Biochemist: A glutamine in one of the target's loops lies among all three heavy-chain CDRs of our antibody Fv. The target is a bacterial CENP-V/GFA domain-containing protein.

Its sequence is: MPKARSGGCQCGRIRFRAESLRDNSHVCHCRMCQKATGNFFAALVGVPYTDFQWTRGTPAEFNSSEKARRGFCRDCGTPLYYRHEDNQHISMSIGAFDDPASIPLNFQLGMEGRLPQMDQFEVLDDFGSTEDDMPEEAARIRASNNQHPDQDTEDWTPKA

The starting antibody is: VH: EVQLVQSGAEVKKPGASVKVSCKASGYTFAGYTMHWVRQAPGQGLEWIGYIFPYLDKTTYRRKFQGRVTMTADTSTSTVYMELSSLRSEDTAVYYCARVIEGPFDLALDYWGQGTLVTVSS VL: DVQVTQSPSSLSASVGDRVTITCRSSQSVSDFEDMSTLSWYLHKPGKAPQLLIYEISKRLSGVPDRFSGSGSGTDFTLTISSLQPEDFATYYCQQADSGEYTFGQGTKVEIK

A model of the two together, with the target as the first chain:
């Protein structure tokens, strides 16, 4: 019944498949997640290990604590997952899925680490879309970037 | 329906070993961690350790390290707990218990019926 | 080592009474890096323990709404809003922290 999903790192050297998702998609504001992602928070969703597989490559892993492990692509740096050795699931970065917009958030935690900048998103000056405002610049980016497409591929090589 | 069915009561002498089984049904066995918890007469619940069959990962409470071994047989959906060098204070009811599938996988939602182990000379 | 202390050790109450059991842990439940939480169990003689509350305040499916859990940091409470005859039992809180699982010593609830 659940739709299988795919994802991977920016350069395409690491790919994965998730046959199902836990109903636990969330944002973690804690300081460790901020450091691990280089972002204001980590957005994560659990995949039962029995429904998860690496379909291309294998991530590097950092021992974040005694039982916490954080996976990333050694080549492009994409943060791919968090896992705790006591858990029955792997927590995948929502941004690593091929269709992240299809994964709604259910809750948030680590609220003691929540940055005040979270309250600014709706009131920041909006400089618009690169596609609409700078179409020639957007075309140059599409022609030259080394980002893997948002789908599985058989023969993918980053542009040199 | 999730069920955990444990092996029958055991009577052992000090210094012996006991191996208690817990057969699981009604769920994907390998995907759930199984704990062992005991209760001695007149005492509270005491955690012993766990096994996660998918990763073949075990963790034991420090008090039991070196005396306890947990194993899993995925072909029969059964976990085993073996406790060696038995003493009279190991007399207890031993329970297996499954970890809940939740956001953080930290609570024990289904329990076996318990296995009484009596250690006496 | 995490230490978990329940209060009281025992109590007597009548059907319909509001019952409060407290649980104090030596370590805070709010450490996300090491994953910690607190749960409550009911245990009757001759039966397996039963999970009531997990993740501090979430009732397991099928648990009556007279049971509620609350708390944060190191201090937690199980409340039974209107005690029923089937509720006399021993109640245990349990903290999971850094791969260690610690039960409180138990609180025996007896009906007057």
């Amino acid at each position: 019944m659940p739709k299988a999903r795919s994802g991977g790192c920016q350069c395409g050297r690491i790919r994965f498949r998730a046959e199902s998702l836990r109903d636990n998609s969330h944002v973690c504001h804690c300081r460790m997640c901020q450091k691990a992602t280089g972002n204001f928070f980590a957005a994560l969703v659990g995949v039962p290990y029995t429904d998860f597989q690496w379909t291309r490559g294998t991530p590097a892993e950092f021992n974040s604590s005694e039982k916490a492990r954080r996976g990333f692509c050694r080549d492009c740096g994409t943060p791919l997952y968090y896992r705790h050795e006591d858990n029955q699931h792997i927590s995948m970065s929502i941004g690593a899925f091929d269709d992240p917009a299809s994964i709604p958030l259910n809750f948030q935690l680590g609220m003691e680490g929540r940055l005040p900048q979270m309250d600014q998103f709706e009131v920041l000056d909006d400089f618009g879309s690169t596609e609409d405002d700078m179409p020639e610049e957007a075309a140059r980016i599409r022609a030259s970037n080394n980002q893997h497409p948002d789908q599985d591929t058989e023969d993918w090589t980053p542009k040199a | 329906e999730v069920q955990l069915v444990q092996s029958g009561a055991e009577v052992k002498k000090p210094g012996a070993s006991v191996k208690v089984s817990c057969k699981a049904s009604g769920y994907t066995f390998a995907g759930y961690t199984m704990h062992w918890v005991r209760q001695a007469p007149g005492q509270g619940l005491e955690w012993i350790g766990y096994i996660f069959p998918y990763l073949d990962k075990t963790t034991y409470r420090r008090k039991f390290q070196g005396r306890v071994t947990m194993t899993a047989d995925t072909s029969t959906s059964t976990v085993y707990m073996e406790l060696s060098s038995l003493r009279s204070e190991d007399t207890a009811v031993y329970y297996c218990a499954r970890v809940i599938e939740g956001p953080f996988d930290l609570a024990l939602d289904y329990w076996g019926q318990g296995t009484l182990v009596t250690v006496s000379s | 080592d995490v230490q978990v202390t329940q209060s009281p050790s025992s109590l007597s109450a009548s059907v319909g009474d509001r019952v409060t059991i407290t649980c104090r842990s030596s370590q805070s439940v709010s450490d996300f890096e090491d994953m910690s939480t607190l749960s409550w169990y009911l245990h009757k003689p001759g039966k397996a323990p039963q999970l009531l509350i997990y993740e501090i305040s979430k009732r397991l499916s099928g648990v009556p709404d007279r049971f509620s859990g609350s708390g944060s940091g190191t201090d937690f409470t199980l409340t039974i809003s209107s005690l029923q005859p089937e509720d006399f039992a021993t109640y245990y809180c349990q903290q999971a922290d850094s791969g260690e699982y610690t039960f409180g010593q138990g609180t025996k609830v007896e009906i007057k």

How do the two meet?

Structural biologist: The structures, and every verdict on whether a mutation strengthens, weakens or maintains binding, are computed rather than measured. Numbering sequentially along each chain, that glutamine is target Q88. The heavy chain also reaches target R22, Y49 and D86, while the light chain's CDR-L1 meets target R70, H84 and the area around L109. This design is our first reference, the running best against which a variant is compared.

Biochemist: What does heavy-chain F52->N do?

Structural biologist: The modelled interaction gets far weaker. In the reference, this CDR-H2 phenylalanine rests against target Y49 and Q88. Asparagine is smaller and polar, so it probably cannot replace the ring's broad surface, although the variant's placement is too uncertain to assign new contacts.

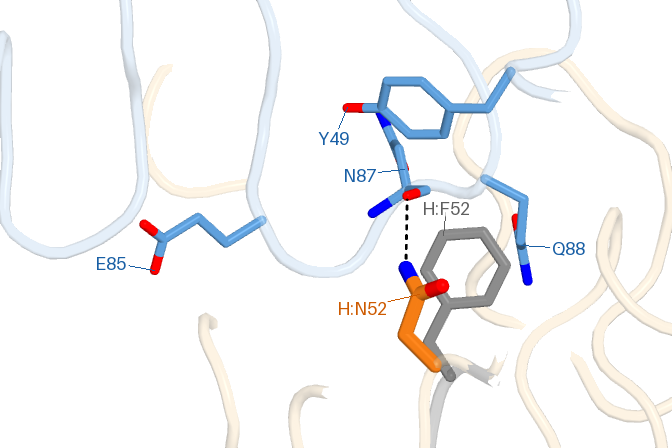
Heavy-chain F52->N, with the old side chain in gray, the new one in orange, and target residues including Y49 and Q88 in blue. Here and below, any dashes link polar atoms that lie close in one sampled model; the description keeps to bonds found in a majority of the models.

Biochemist: And heavy-chain F52->R?

Structural biologist: That is expected to be a much weaker binder too, and it has no reliable placement. Arginine has plenty of length, but a flexible, charged side chain seems a poor substitute for a ring beside target Y49 and Q88. We keep phenylalanine.

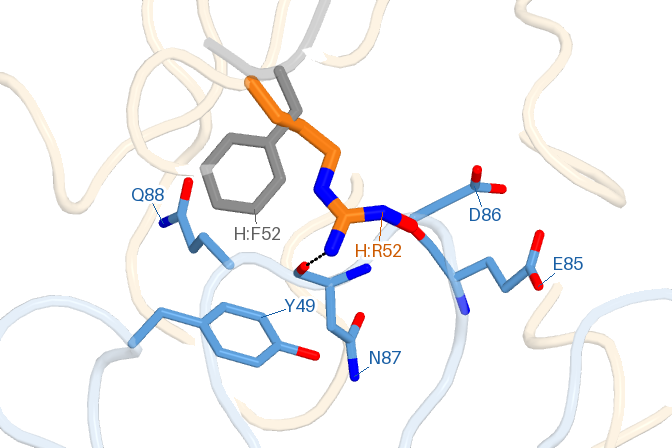
Heavy-chain F52->R beside target Y49 and the stretch from E85 to Q88.

Biochemist: What about heavy-chain Y50->P, in the same CDR?

Structural biologist: Predicted affinity is about the same, so the reference stays. The tyrosine lies against target D86 and hydrogen-bonds to it, whereas proline makes no lasting contact. A backbone hydrogen bond appears between light-chain S98 and target K67, which may offset the loss.

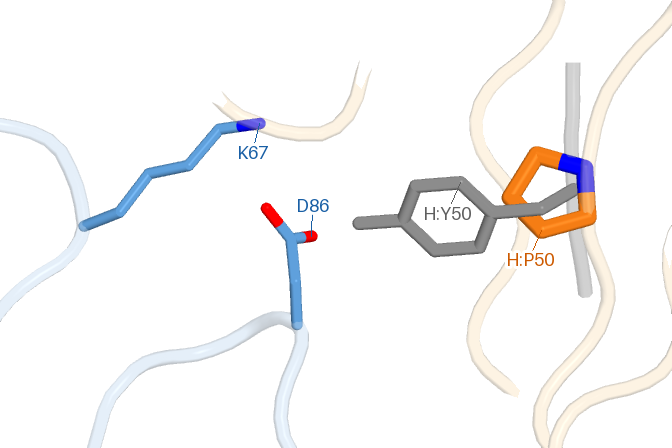
Heavy-chain Y50->P with target K67 and D86.

Biochemist: How does heavy-chain D105->L fare, in CDR-H3?

Structural biologist: It is less likely to bind, by the model, and is set aside. The aspartate forms a salt bridge with target R22, hydrogen-bonds to H89 and the backbone of Q88, and sits against Q88. Leucine's hydrocarbon side chain can supply none of those polar bonds. Where this variant would sit is unclear.

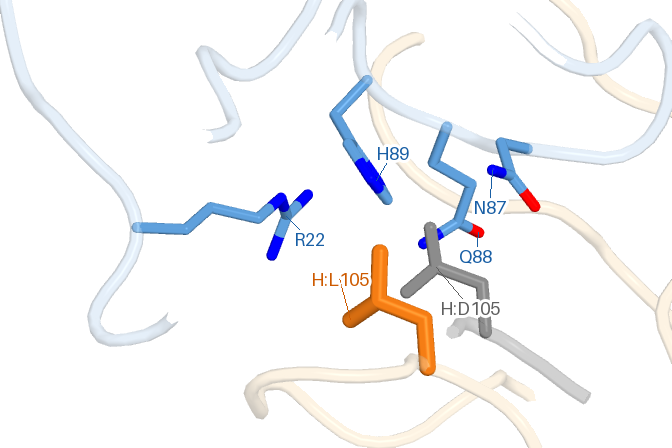
Heavy-chain D105->L among target R22, N87, Q88 and H89.

Biochemist: What happens with light-chain D31->F/F32->H?

Structural biologist: The pair is expected to enhance affinity and becomes the reference. Previously, light-chain D31 had no persistent partner, and F32 lay against target C30, L109, G110 and E112. Now light-chain F31 just grazes target L109 and G110, and H32 has no stable contact. This sparser CDR-L1 contact doesn't explain the gain, and the comparison cannot credit either mutation alone.

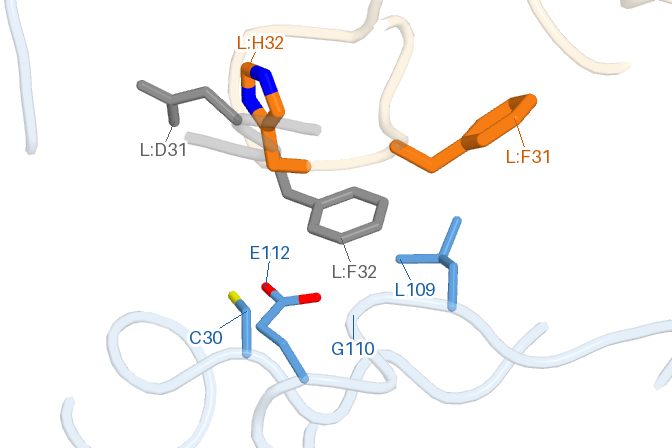
Light-chain D31->F/F32->H near target C30, L109, G110 and E112.

Biochemist: On that background, what does heavy-chain F104->W give?

Structural biologist: The modelled interaction is essentially unchanged. Either ring at this CDR-H3 position leans on target F107 and L109, both hydrophobic strand residues. The larger indole finds no new partner, and although the backbone hydrogen bond between light-chain S98 and target K67 appears again, phenylalanine stays.

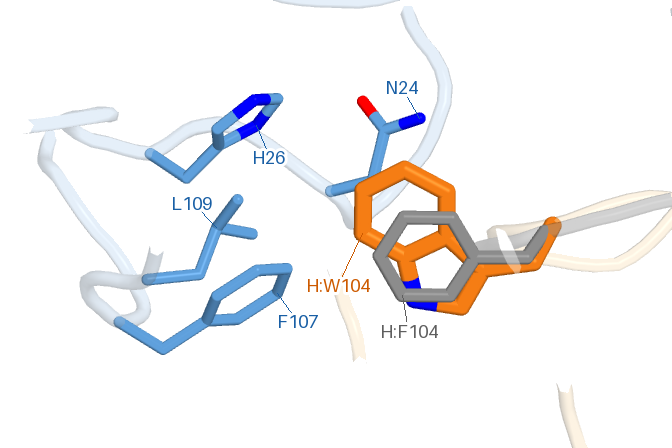
Heavy-chain F104->W with target N24, H26, F107 and L109.

Biochemist: And heavy-chain D105->L in this reference?

Structural biologist: Here it is far inferior by the score, with no dependable docked structure. The aspartate still links target R22, Q88 and H89 in the reference, and the altered light chain apparently cannot compensate for removing it.

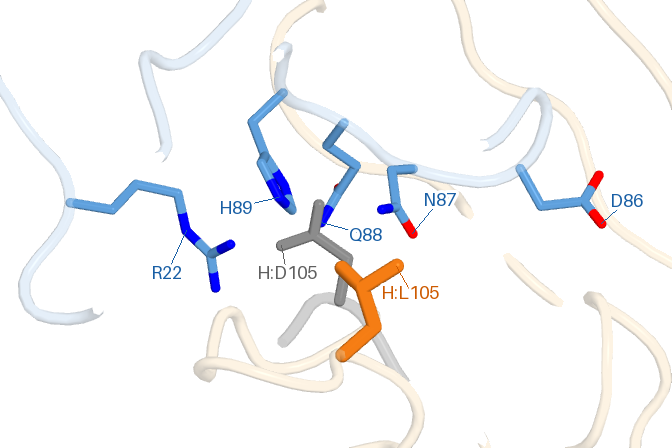
Heavy-chain D105->L beside target R22 and residues D86 to H89.

Biochemist: What about light-chain S98->Q, in CDR-L3?

Structural biologist: It is about as likely to bind, by the model, and isn't carried forward. Serine and glutamine both only brush target K67 and D86, so the extra reach seems to add little. Heavy-chain K57 also comes near target K67, a like charge, without an evident net cost.

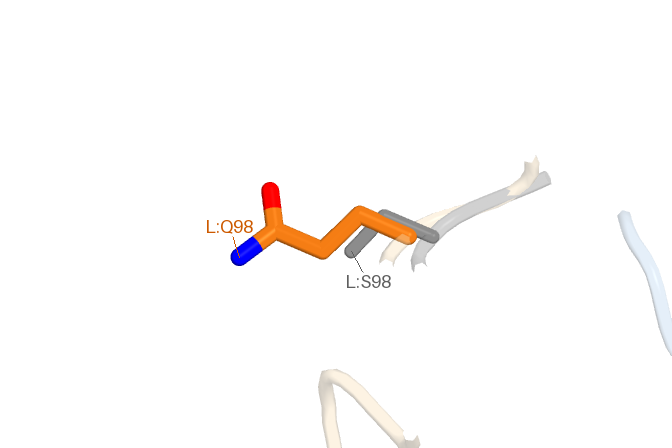
Light-chain S98->Q, with no target residue close enough to be drawn.

Biochemist: How does heavy-chain D105->Y compare?

Structural biologist: It is expected to reduce affinity sharply, so aspartate remains. Tyrosine can hydrogen-bond, but it has no negative charge for target R22 and is probably too bulky to reproduce the bonds to Q88 and H89. That is inference, since the variant has no trustworthy pose.

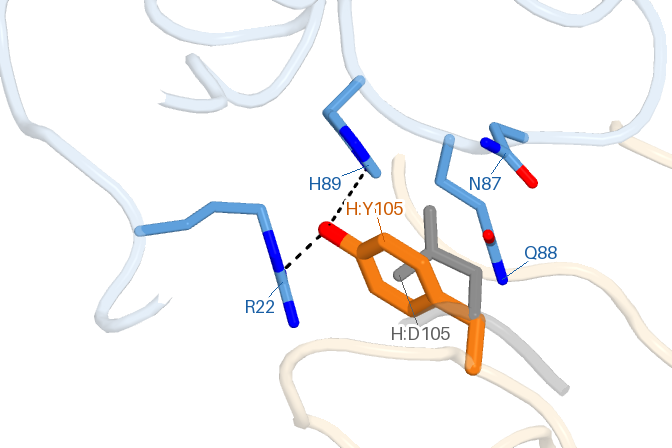
Heavy-chain D105->Y with target R22, N87, Q88 and H89.

Biochemist: What comes of heavy-chain F52->V/V99->I?

Structural biologist: The modelled interaction becomes much weaker, and neither mutation is kept. In the reference, heavy-chain F52 and CDR-H3's V99 both touch target Q88, with F52 also against target Y49. The new contacts can't be established. Losing the ring would fit the other variants at position 52, but the larger isoleucine could contribute as well.

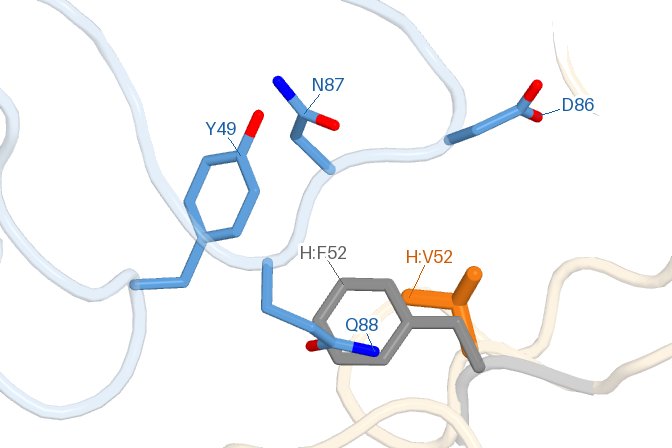
Heavy-chain F52->V near target Y49, D86, N87 and Q88.

Biochemist: And heavy-chain P103->V?

Structural biologist: This variant is expected to be a stronger binder and takes over as the reference. The CDR-H3 proline had a backbone hydrogen bond with target N24. Valine instead settles against target F107, which heavy-chain F104 gives up. Heavy-chain D105 adds packing and a backbone hydrogen bond with target N87, though heavy-chain K57 approaches the like-charged target K67. Valine's nonpolar branch suits an aromatic neighbour, and removing proline's constraint may let the loop fit better.

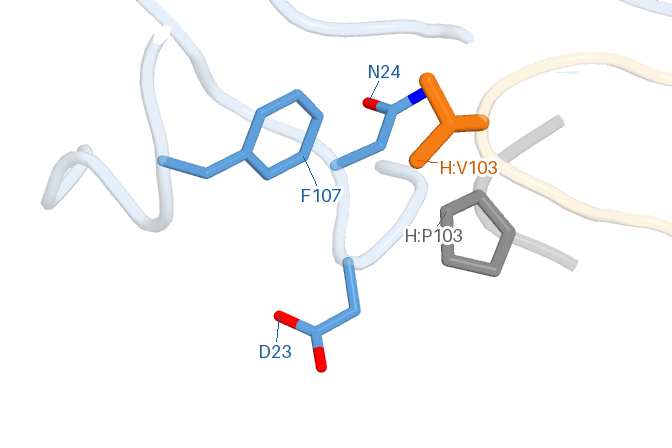
Heavy-chain P103->V with target D23, N24 and F107.

Biochemist: What about heavy-chain D105->T/light-chain E33->I?

Structural biologist: Together they are inferior by the score, so the reference holds. Threonine retains none of the aspartate's contacts with target R22, N87, Q88 and H89. The CDR-L1 glutamate had a salt bridge to target R70, a hydrogen bond to S64, a backbone hydrogen bond with Y82, and packing against M32 and A68. Isoleucine lies against target H26 and L109 instead, suggesting a shifted antibody.

Light-chain D34 also loses its hydrogen bond to target S65, while heavy-chain T33 gains one to target Q88 and heavy-chain F104 returns to target F107. Both mutations remove a salt bridge, so I can't apportion the loss.

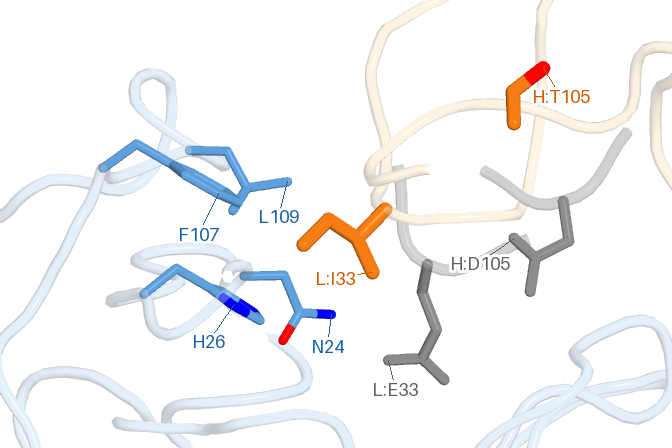
Heavy-chain D105->T/light-chain E33->I, with the old binder laid onto the new pose near target N24, H26, F107 and L109.

Biochemist: What does heavy-chain G102->H do?

Structural biologist: It makes binding less likely, by the model, and glycine stays. The backbone hydrogen bond with target R22 survives. Elsewhere in CDR-H3, I100 gains a backbone hydrogen bond with target Q88 and V103 meets target N24, but D105 loses its backbone bond with target N87. Adding a side chain may strain the loop, though these mixed changes don't settle the cause.

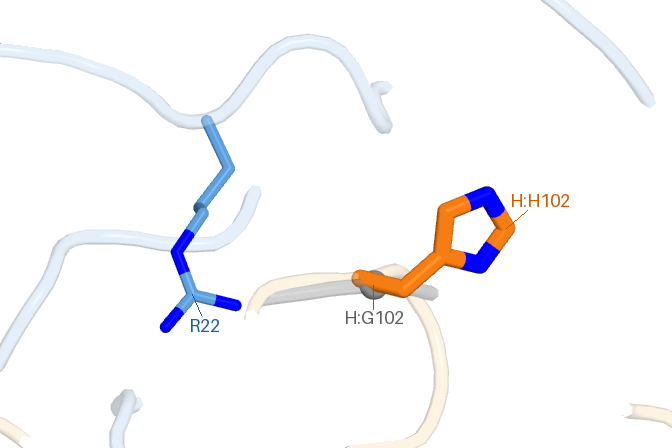
Heavy-chain G102->H beside target R22.

Biochemist: And heavy-chain D105->K?

Structural biologist: A large drop in affinity is predicted, and the reference is unchanged. No convincing arrangement emerges, but lysine would put a positive charge where aspartate pairs with target R22. Repulsion, along with disrupted bonds to target N87, Q88 and H89, is a plausible reason.

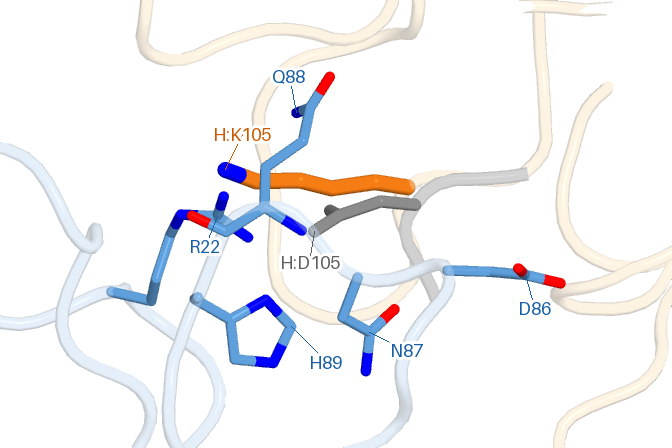
Heavy-chain D105->K laid onto the earlier design's pose, with target R22 and D86 to H89.

Biochemist: What if light-chain F31->D restores the starting residue?

Structural biologist: The variant is level by the score, so we retain phenylalanine. The ring only skims target L109 and E112. Aspartate hydrogen-bonds to the backbone of target G110 but sits near the negative E112, effects that may cancel, and light-chain M35 picks up contact with target D86. Since the ring is dispensable here, light-chain F32->H may have mattered more in the earlier pair, though the background has changed.

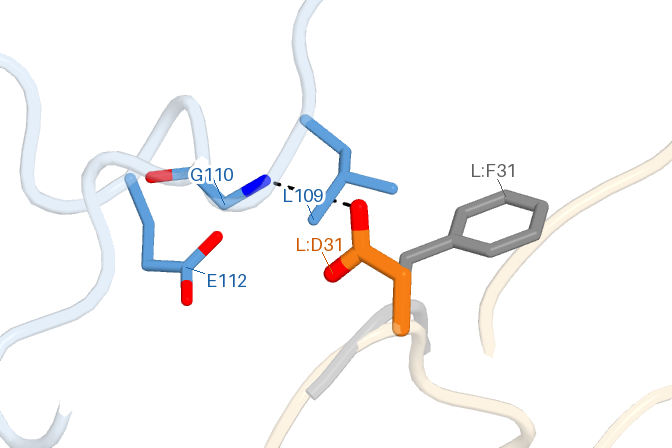
Light-chain F31->D with target L109, G110 and E112.

Biochemist: How does heavy-chain G31->R fare, in CDR-H1?

Structural biologist: The modelled interaction gets stronger, making this the new reference. Glycine scarcely reached target T50 and Q88. Arginine extends along target P48 and T50 and forms a salt bridge with D51, which probably outweighs its proximity to the positive R22.

Around target Q88, heavy-chain T33 gains a hydrogen bond and heavy-chain V99 and I100 gain backbone ones, while heavy-chain Y32 loses contact. Heavy-chain K57 also no longer sits close to target K67, which may help.

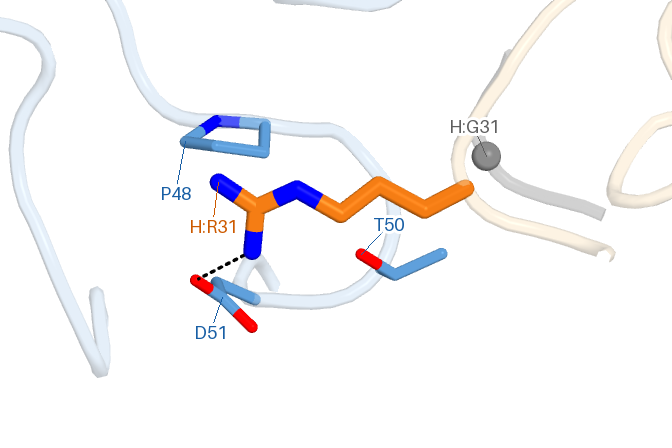
Heavy-chain G31->R beside target P48, T50 and D51.

Biochemist: What about heavy-chain Y54->A?

Structural biologist: Expected affinity hardly changes, and the mutation isn't adopted. The CDR-H2 tyrosine rests on target Y49 and T50, which alanine only just reaches. Heavy-chain T33 trades a hydrogen bond to target Q88 for packing, heavy-chain V99 loses its backbone bond there, and heavy-chain K57 gains a hydrogen bond to the backbone of target E85. This ring seems much less important than heavy-chain F52, although both touch target Y49.

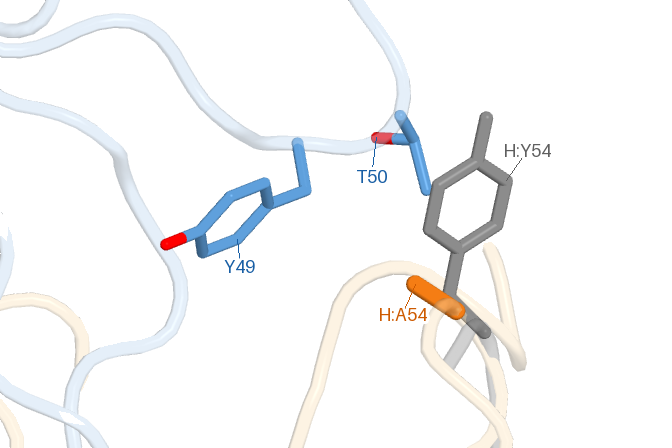
Heavy-chain Y54->A with target Y49 and T50.

Biochemist: Which design is best overall?

Structural biologist: The one carrying heavy-chain G31->R/P103->V and light-chain D31->F/F32->H. It is expected to be a far stronger binder than the start, and its interface is predicted with confidence.

Its sequence is: VH: EVQLVQSGAEVKKPGASVKVSCKASGYTFARYTMHWVRQAPGQGLEWIGYIFPYLDKTTYRRKFQGRVTMTADTSTSTVYMELSSLRSEDTAVYYCARVIEGVFDLALDYWGQGTLVTVSS VL: DVQVTQSPSSLSASVGDRVTITCRSSQSVSFHEDMSTLSWYLHKPGKAPQLLIYEISKRLSGVPDRFSGSGSGTDFTLTISSLQPEDFATYYCQQADSGEYTFGQGTKVEIK

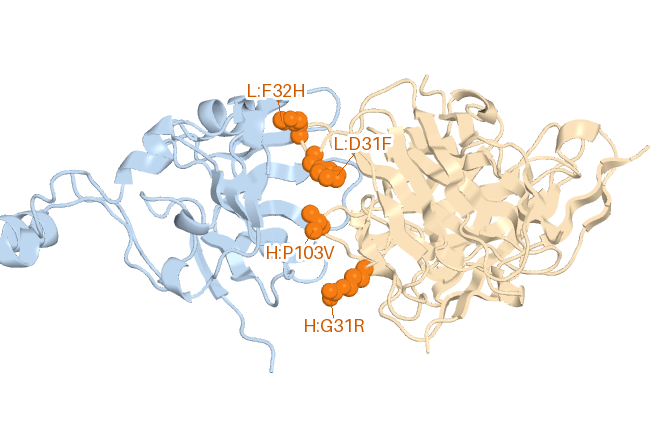
The whole final complex, with the target in pale blue, the binder in pale orange, and side chains that differ from the start as orange spheres.

Biochemist: So what does this target want from a binder?

Structural biologist: The predictions favor a close, largely polar fit around target Q88. Heavy-chain 105 is best as aspartate, pairing with target R22 and bonding to N87, Q88 and H89, and heavy-chain 52 as phenylalanine against target Y49 and Q88. They also favor heavy-chain arginine at 31 reaching target D51, valine at 103 against target F107, and glycine at 102. Light-chain E33, opposite target R70, looks worth keeping acidic, although it was never changed alone.

There appears to be more freedom at heavy-chain 50, 54 and 104 and light-chain 31 and 98, at least for the residues tried. The predictions argue against trading the ring at heavy-chain 52 for a smaller or charged side chain, adding bulk at heavy-chain 102, or replacing the aspartate at heavy-chain 105 with a hydrophobic, aromatic or positive residue.